# Mutating a nanobody against a Bacillales nucleotidyltransferase

The target is a nucleotidyltransferase from Bacillales, possibly a single domain of it: MPLQMNDNERTAVRDLLQRIKAEFGVKRLLIFGSRARGEADQYSDIDLLVLTEKTRTIQDRYRLSDISADVSIAYGVALNCLYYNEDDWKSGESVNPRLKANIEREGIELEFQC

The starting nanobody, numbered sequentially along its chain: QWQLVESGGGLVQAGGSLRLSCTASGFTFSRSLMGWYRQTAGNEREWVAWITGGGGTKYADSVKGRFTISRDNAKNTVYLQMNSLKPEDTAVYYCAALTIYVDTVKERYYWGQGTPVTVSS

Structure prediction before any mutation:
Amino acid sequence: MPLQMNDNERTAVRDLLQRIKAEFGVKRLLIFGSRARGEADQYSDIDLLVLTEKTRTIQDRYRLSDISADVSIAYGVALNCLYYNEDDWKSGESVNPRLKANIEREGIELEFQC
Amino acid sequence: QWQLVESGGGLVQAGGSLRLSCTASGFTFSRSLMGWYRQTAGNEREWVAWITGGGGTKYADSVKGRFTISRDNAKNTVYLQMNSLKPEDTAVYYCAALTIYVDTVKERYYWGQGTPVTVSS
Repeated sequence: MPLQMNDNERTAVRDLLQRIKAEFGVKRLLIFGSRARGEADQYSDIDLLVLTEKTRTIQDRYRLSDISADVSIAYGVALNCLYYNEDDWKSGESVNPRLKANIEREGIELEFQC
Repeated sequence: QWQLVESGGGLVQAGGSLRLSCTASGFTFSRSLMGWYRQTAGNEREWVAWITGGGGTKYADSVKGRFTISRDNAKNTVYLQMNSLKPEDTAVYYCAALTIYVDTVKERYYWGQGTPVTVSS
């Protein structure tokens, strides 16, 4: 049982992706944190790493946060999204090294069509 | 299409060791959640171990400390090193890949054909 999400939560993540995929050029989506570690309960956040083609700006972070909040409200779930440009993530530029190492170790890839 | 092919099973005496290999093709191995399951006649498949694309591991309590899962992403291969084998470890061992599709709200297991392991007393 590698991933702890129910059908409502899975649908929320799908809705989030549908809203952001084209706008941000989403390349990869990973779940991390307690849901990926198998330590979650029904009140645990759903922690997502969103890797994009688009260069990260402060406005893009606010935009993604707004969308995440709207989806969270609509589905009654807690989505927390970390947003990075994929090349910046790979290189480690402006990325906390411990955070990167933890997410890369524990993270579970979520597949989708581009 | 994709395939998982196990190898390395066989007959070994209790206390011995075996290393199982599973080679994957037809999907993005380096990011895949991979695992090992085992099955005895008349029983459900039992989870043994998982490894994430980045090397995070988890083990069933019955094998913790004796088995080690690892991966070589360059060779598209996952391994199960089995030490201190017991007769209770006798089973057909299956390599598995788990793919979680967001678009369709689905998860899918992909299975190899299995490799038999017999541990004699």

Every structure and outcome here comes from computation rather than measurement.

## Trial 1: T52L and D103M

What happens when two polar binder residues turn hydrophobic? T52 and D103 hydrogen-bond to the target backbone at R105 and Q113, respectively.

Result: Predicted affinity decreases, so the starting design remains the parent sequence, the best so far. Binder M103 gains packing and a backbone bond to target F112, but both original bonds disappear, which may cost more.

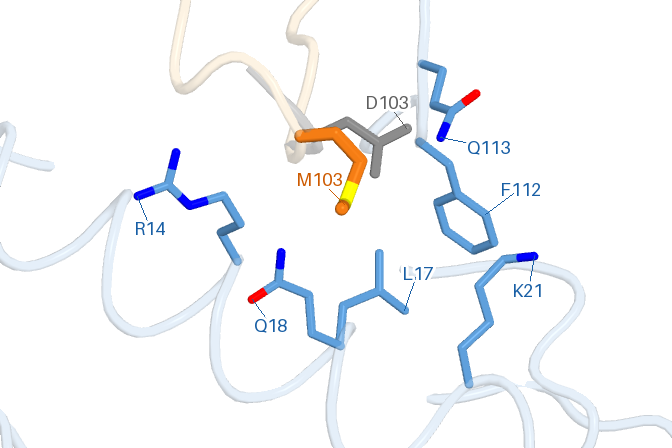
D103M near target L17, F112 and Q113, with the old side chain gray, the new one orange and target residues blue. Throughout, dashed lines are the polar contacts of just the one model drawn; the text goes by what most predictions agree on, which may be fewer bonds.

## Trial 2: Y101P and V102I

How does CDR3 respond to proline and isoleucine? Binder Y101 rests against target E111, while binder V102 contacts target V13, R14, L17 and L110.

Result: The pair is predicted to be tolerated, without a gain, and is not kept. Proline makes little contact, but isoleucine preserves a backbone bond to target E111, perhaps holding the loop in place.

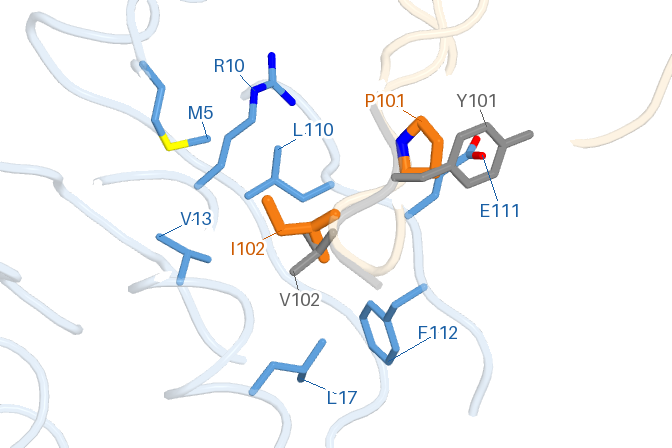
Y101P and V102I beside target V13, L110 and E111.

## Trial 3: R31T and V102I

What if that isoleucine comes with a CDR1 mutation instead? Binder R31 touches target E109 and the similarly charged R28.

Result: Predicted affinity is about the same, and the parent sequence stays. Threonine only grazes the target, so reduced repulsion may offset lost packing.

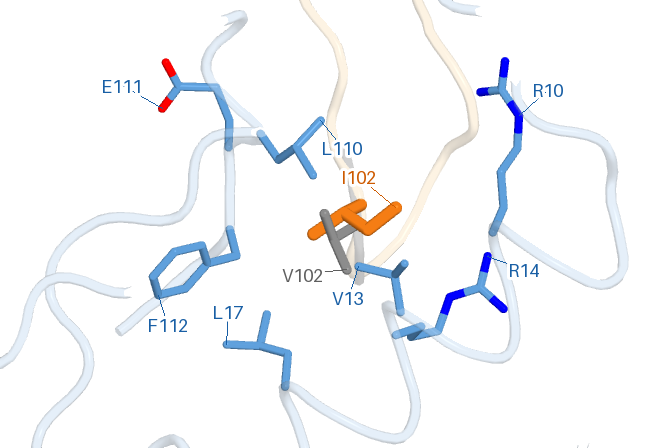
V102I among target R10, V13 and L110.

## Trial 4: R31Y and L33E

Do an aromatic ring and an acid suit CDR1? Binder R31 lies against target R28 and E109, and binder L33 against target P2.

Result: The variant is predicted to bind far more weakly. Its placement is too uncertain to read contacts, though a charge beside the nonpolar proline could be unfavorable.

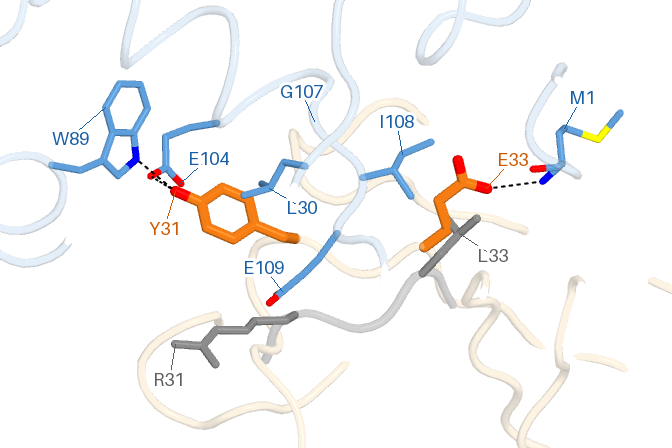
R31Y and L33E with target M1, I108 and E109.

## Trial 5: I100P and D103I

Can CDR3 take proline at position 100 and isoleucine at 103? Binder I100 contacts target L3 and L110 and pairs backbones with E111. Binder D103 meets target F112 and Q113.

Result: Predicted affinity decreases sharply, and no reliable binding arrangement emerges. Proline lacks a backbone NH and restricts loop shape, so it may disrupt the pairing, although D103I could also contribute.

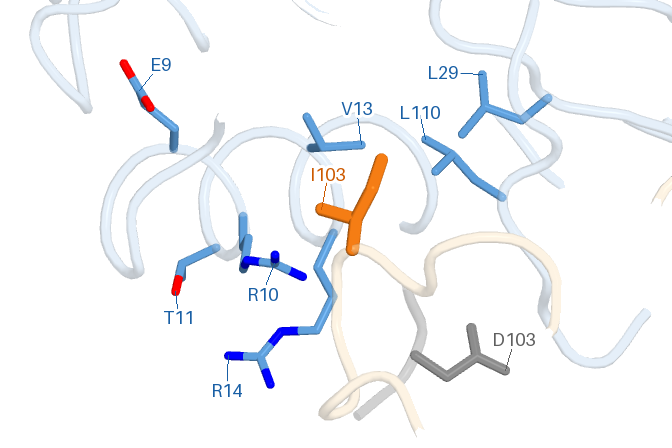
D103I near target R10, V13 and R14, with the variant laid onto the parent's pose.

## Trial 6: K58F and V102I

What does a CDR2 phenylalanine do alongside V102I? Binder K58 hydrogen-bonds to the backbone of target R37, and binder V102 sits against the target helix carrying V13.

Result: This design is predicted to bind more tightly and becomes the parent sequence. Binder F58 packs against target P2 and R37, and framework W47 now reaches that proline too. Binder I102 contacts target R10, V13 and L110. Added nonpolar packing plausibly helps, though neither mutation is tested alone.

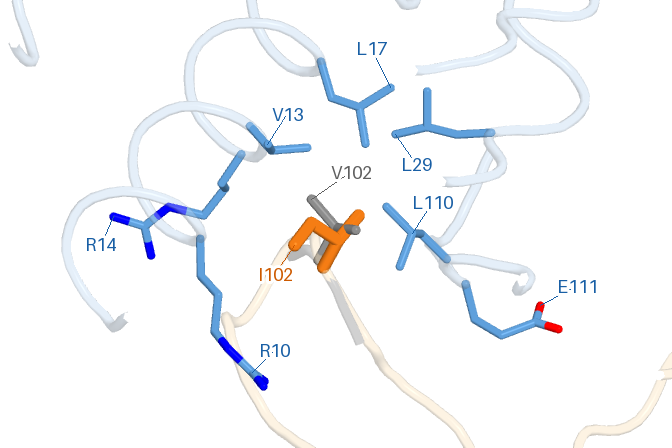
V102I surrounded by target R10, V13, L17 and L110.

## Trial 7: W50V and V105T

What follows from trimming one side chain and making another polar? Binder W50 covers target M1 and P2, while binder V105 touches target R10 and R14.

Result: Predicted affinity is lower. The new valine reaches only target P2 and the threonine scarcely meets the arginines, suggesting a cost from lost packing.

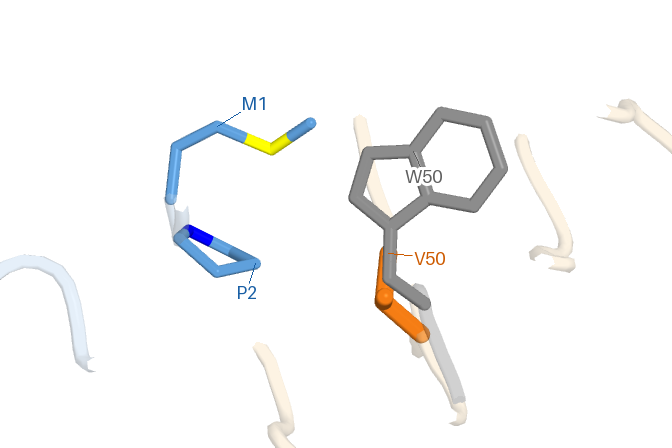
W50V beside target M1 and P2.

## Trial 8: R31T and Y101S

Can small polar residues replace two large ones? Binder R31 neighbors target R28, and binder Y101 leans on target E111.

Result: The mutations are predicted to be damaging. Both replacements make little contact, and binder I102 loses target L110. Since proline at 101 is tolerated in trial 2, losing the ring is probably not the whole explanation.

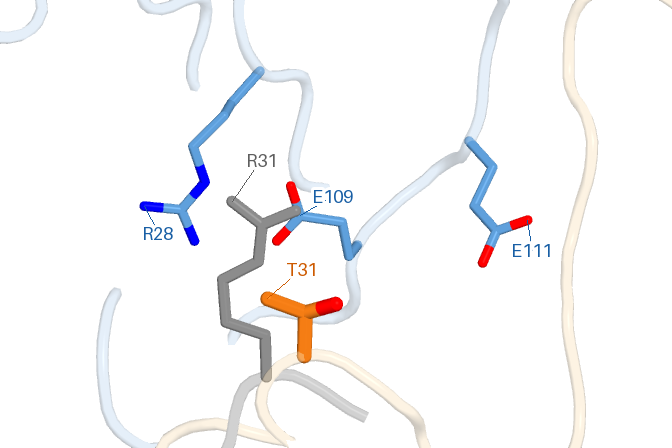
R31T near target R28, E109 and E111.

## Trial 9: T99Y and I100R

How do larger residues fare early in CDR3? Binder T99 touches target E111, and binder I100 nestles against target L3 and L110.

Result: The variant is predicted to bind much worse and cannot be placed reliably. Arginine may be a poor partner for two leucines, but the tyrosine's bulk could also matter.

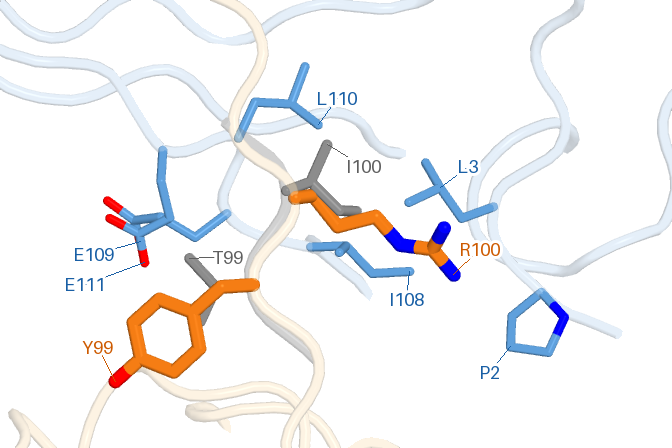
T99Y and I100R with target L3, L110 and E111.

## Trial 10: T52H and G55H

What do two histidines do in CDR2? Binder T52 bonds to the backbone of target R105 and touches E106, while binder G55 just brushes target R105.

Result: Predicted affinity is far lower. Binder H52 bonds to the target backbone at E106 and G107 instead, and binder W50 and F58 lose contact with target M1 and P2, respectively. The added bulk may displace the loop.

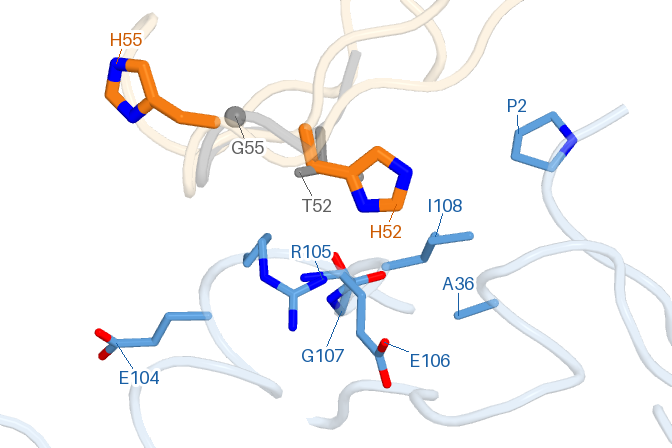
T52H and G55H near target R105, E106 and G107.

## Trial 11: T52V and D103K

What comes of removing a hydroxyl and reversing a charge? Binder T52 and D103 use their side chains to bond to the target backbone at R105 and Q113.

Result: The pair is predicted to be severely damaging. There is no dependable structure to inspect, but as in trial 1, losing those two bonding groups is a plausible cause.

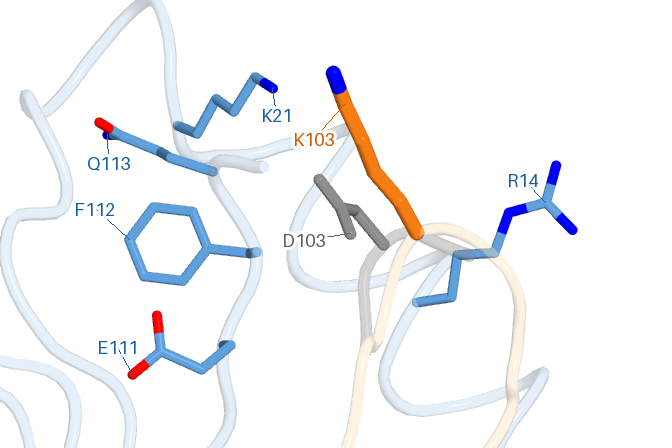
D103K with target R14, K21, F112 and Q113.

## Trial 12: W50S and T99R

What if position 50 shrinks while 99 gains a charge? Binder W50 lies over target M1 and P2, and binder T99 contacts target E111.

Result: Predicted affinity increases, and both mutations join the parent sequence. Binder R99 forms a salt bridge with target E111, while binder S50 still touches target P2. The charge pair may outweigh the lost tryptophan surface.

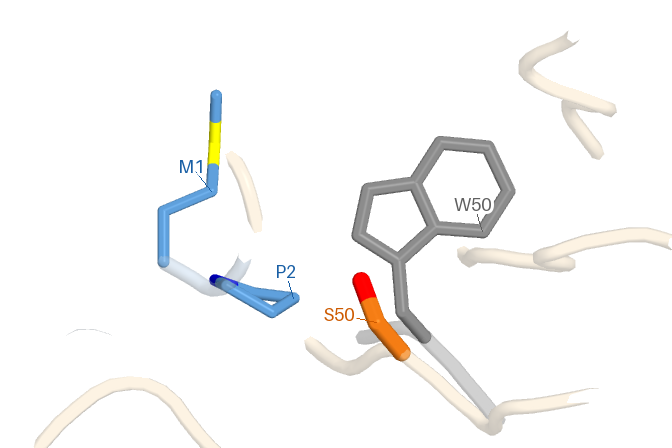
W50S next to target M1 and P2.

## Trial 13: Y101L and V105L

How do two leucines fit CDR3? Binder Y101 packs against target E111, and binder V105 against target R10 and R14.

Result: The pair is predicted to be advantageous and is carried forward. Binder L101 keeps the tyrosine's contact, and binder L105 adds target T11. Leucine's longer reach may cover the helix better, though the two effects are not separated.

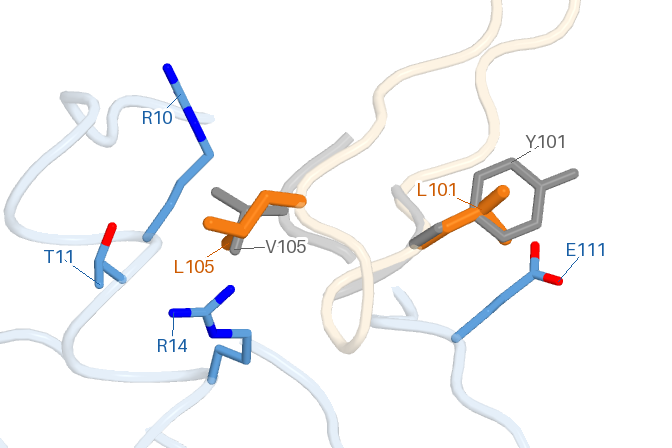
Y101L and V105L with target R10, T11, R14 and E111.

## Trial 14: G56S and Y109H

Can serine replace glycine while histidine replaces tyrosine? Binder G56 pairs backbones with target R105, and binder Y109 skims target M1.

Result: Predicted affinity decreases greatly. Serine keeps the backbone bond and adds another hydrogen bond, while histidine makes no consistent contact. These contacts do not explain the drop.

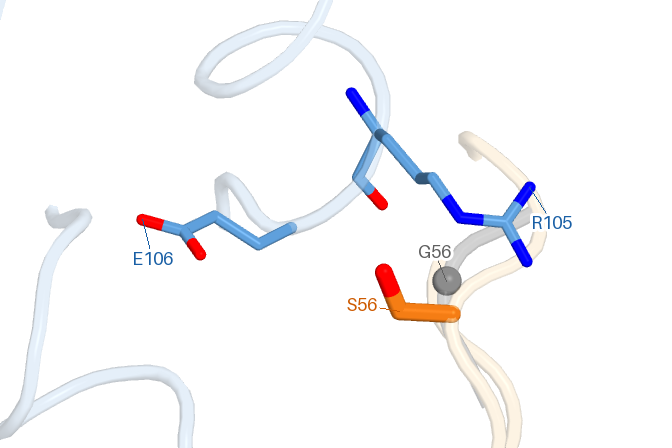
G56S beside target R105 and E106.

## Trial 15: F58V and L105W

What happens when aromatic bulk moves from CDR2 to CDR3? Binder F58 contacts target P2 and R37, and binder L105 contacts target R10, T11 and R14.

Result: The design is predicted to bind much more weakly. Tryptophan reaches target L3, M5 and L110, among others, but binder positions 47, 50 and 58 all lose target P2. The nanobody may shift away from a valuable patch.

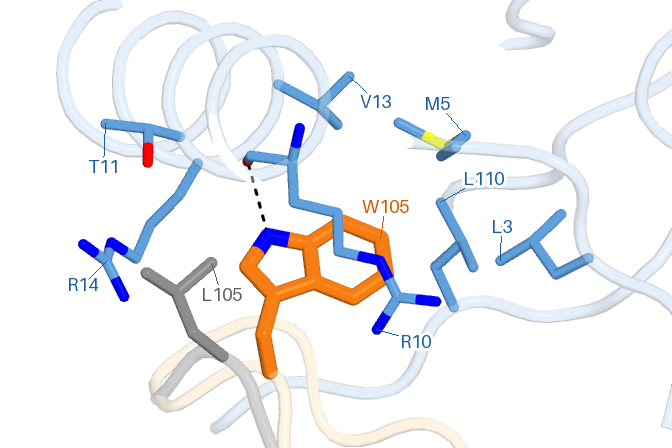
L105W among target L3, M5, R10 and L110.

## Trial 16: R31T and L101Y

What does restoring the tyrosine do together with R31T? Binder R31 sits against target R28, and binder L101 against target E111.

Result: Predicted affinity is much lower. Threonine hardly reaches target E109, while tyrosine touches target E111 and Q113. Both residues are tolerated together in trial 3, so context seems to matter, and the contacts leave the large loss unexplained.

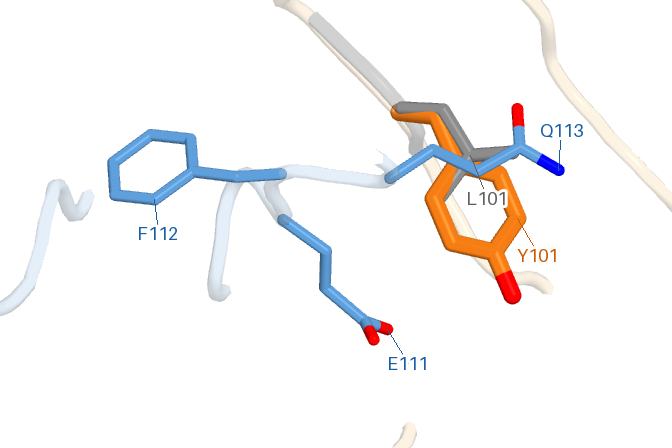
L101Y near target E111, F112 and Q113.

## What this target wants from a binder

The best design comes from trial 13: QWQLVESGGGLVQAGGSLRLSCTASGFTFSRSLMGWYRQTAGNEREWVASITGGGGTFYADSVKGRFTISRDNAKNTVYLQMNSLKPEDTAVYYCAALRILIDTLKERYYWGQGTPVTVSS

It carries W50S, K58F, T99R, Y101L, V102I and V105L. Its interface is modelled with confidence, and it is predicted to bind far better than the start.

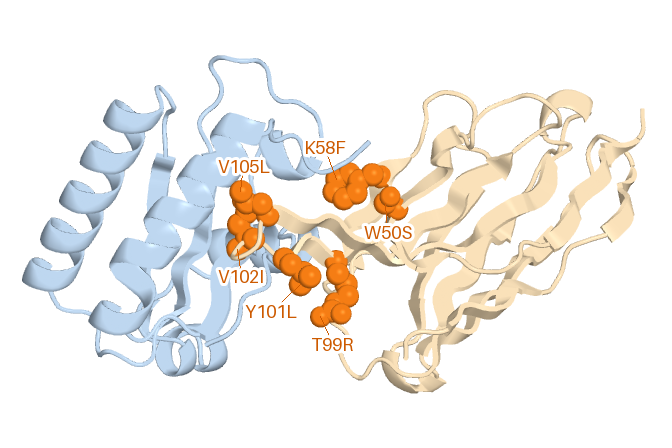
The final complex, with the target pale blue, the binder pale orange and mutated side chains as orange spheres.

The predictions favor a CDR3 whose backbone pairs with target E111 through binder positions 100 and 102. Isoleucines there meet the target's hydrophobic L3, V13 and L110. Around them, the favored binder has arginine at 99 for a salt bridge, leucines at 101 and 105, and E107 opposite target R10.

They also favor aromatic packing on target P2 from binder W47 and F58, with a small serine acceptable at 50. Binder T52, G56 and D103 supply hydrogen bonds to the target backbone, and every variant altering one of them is predicted to bind worse.

Because mutations come in pairs, individual blame is uncertain, but the predictions argue against proline or arginine at binder position 100, an acid at 33, and extra bulk that comes at the expense of contact with target P2.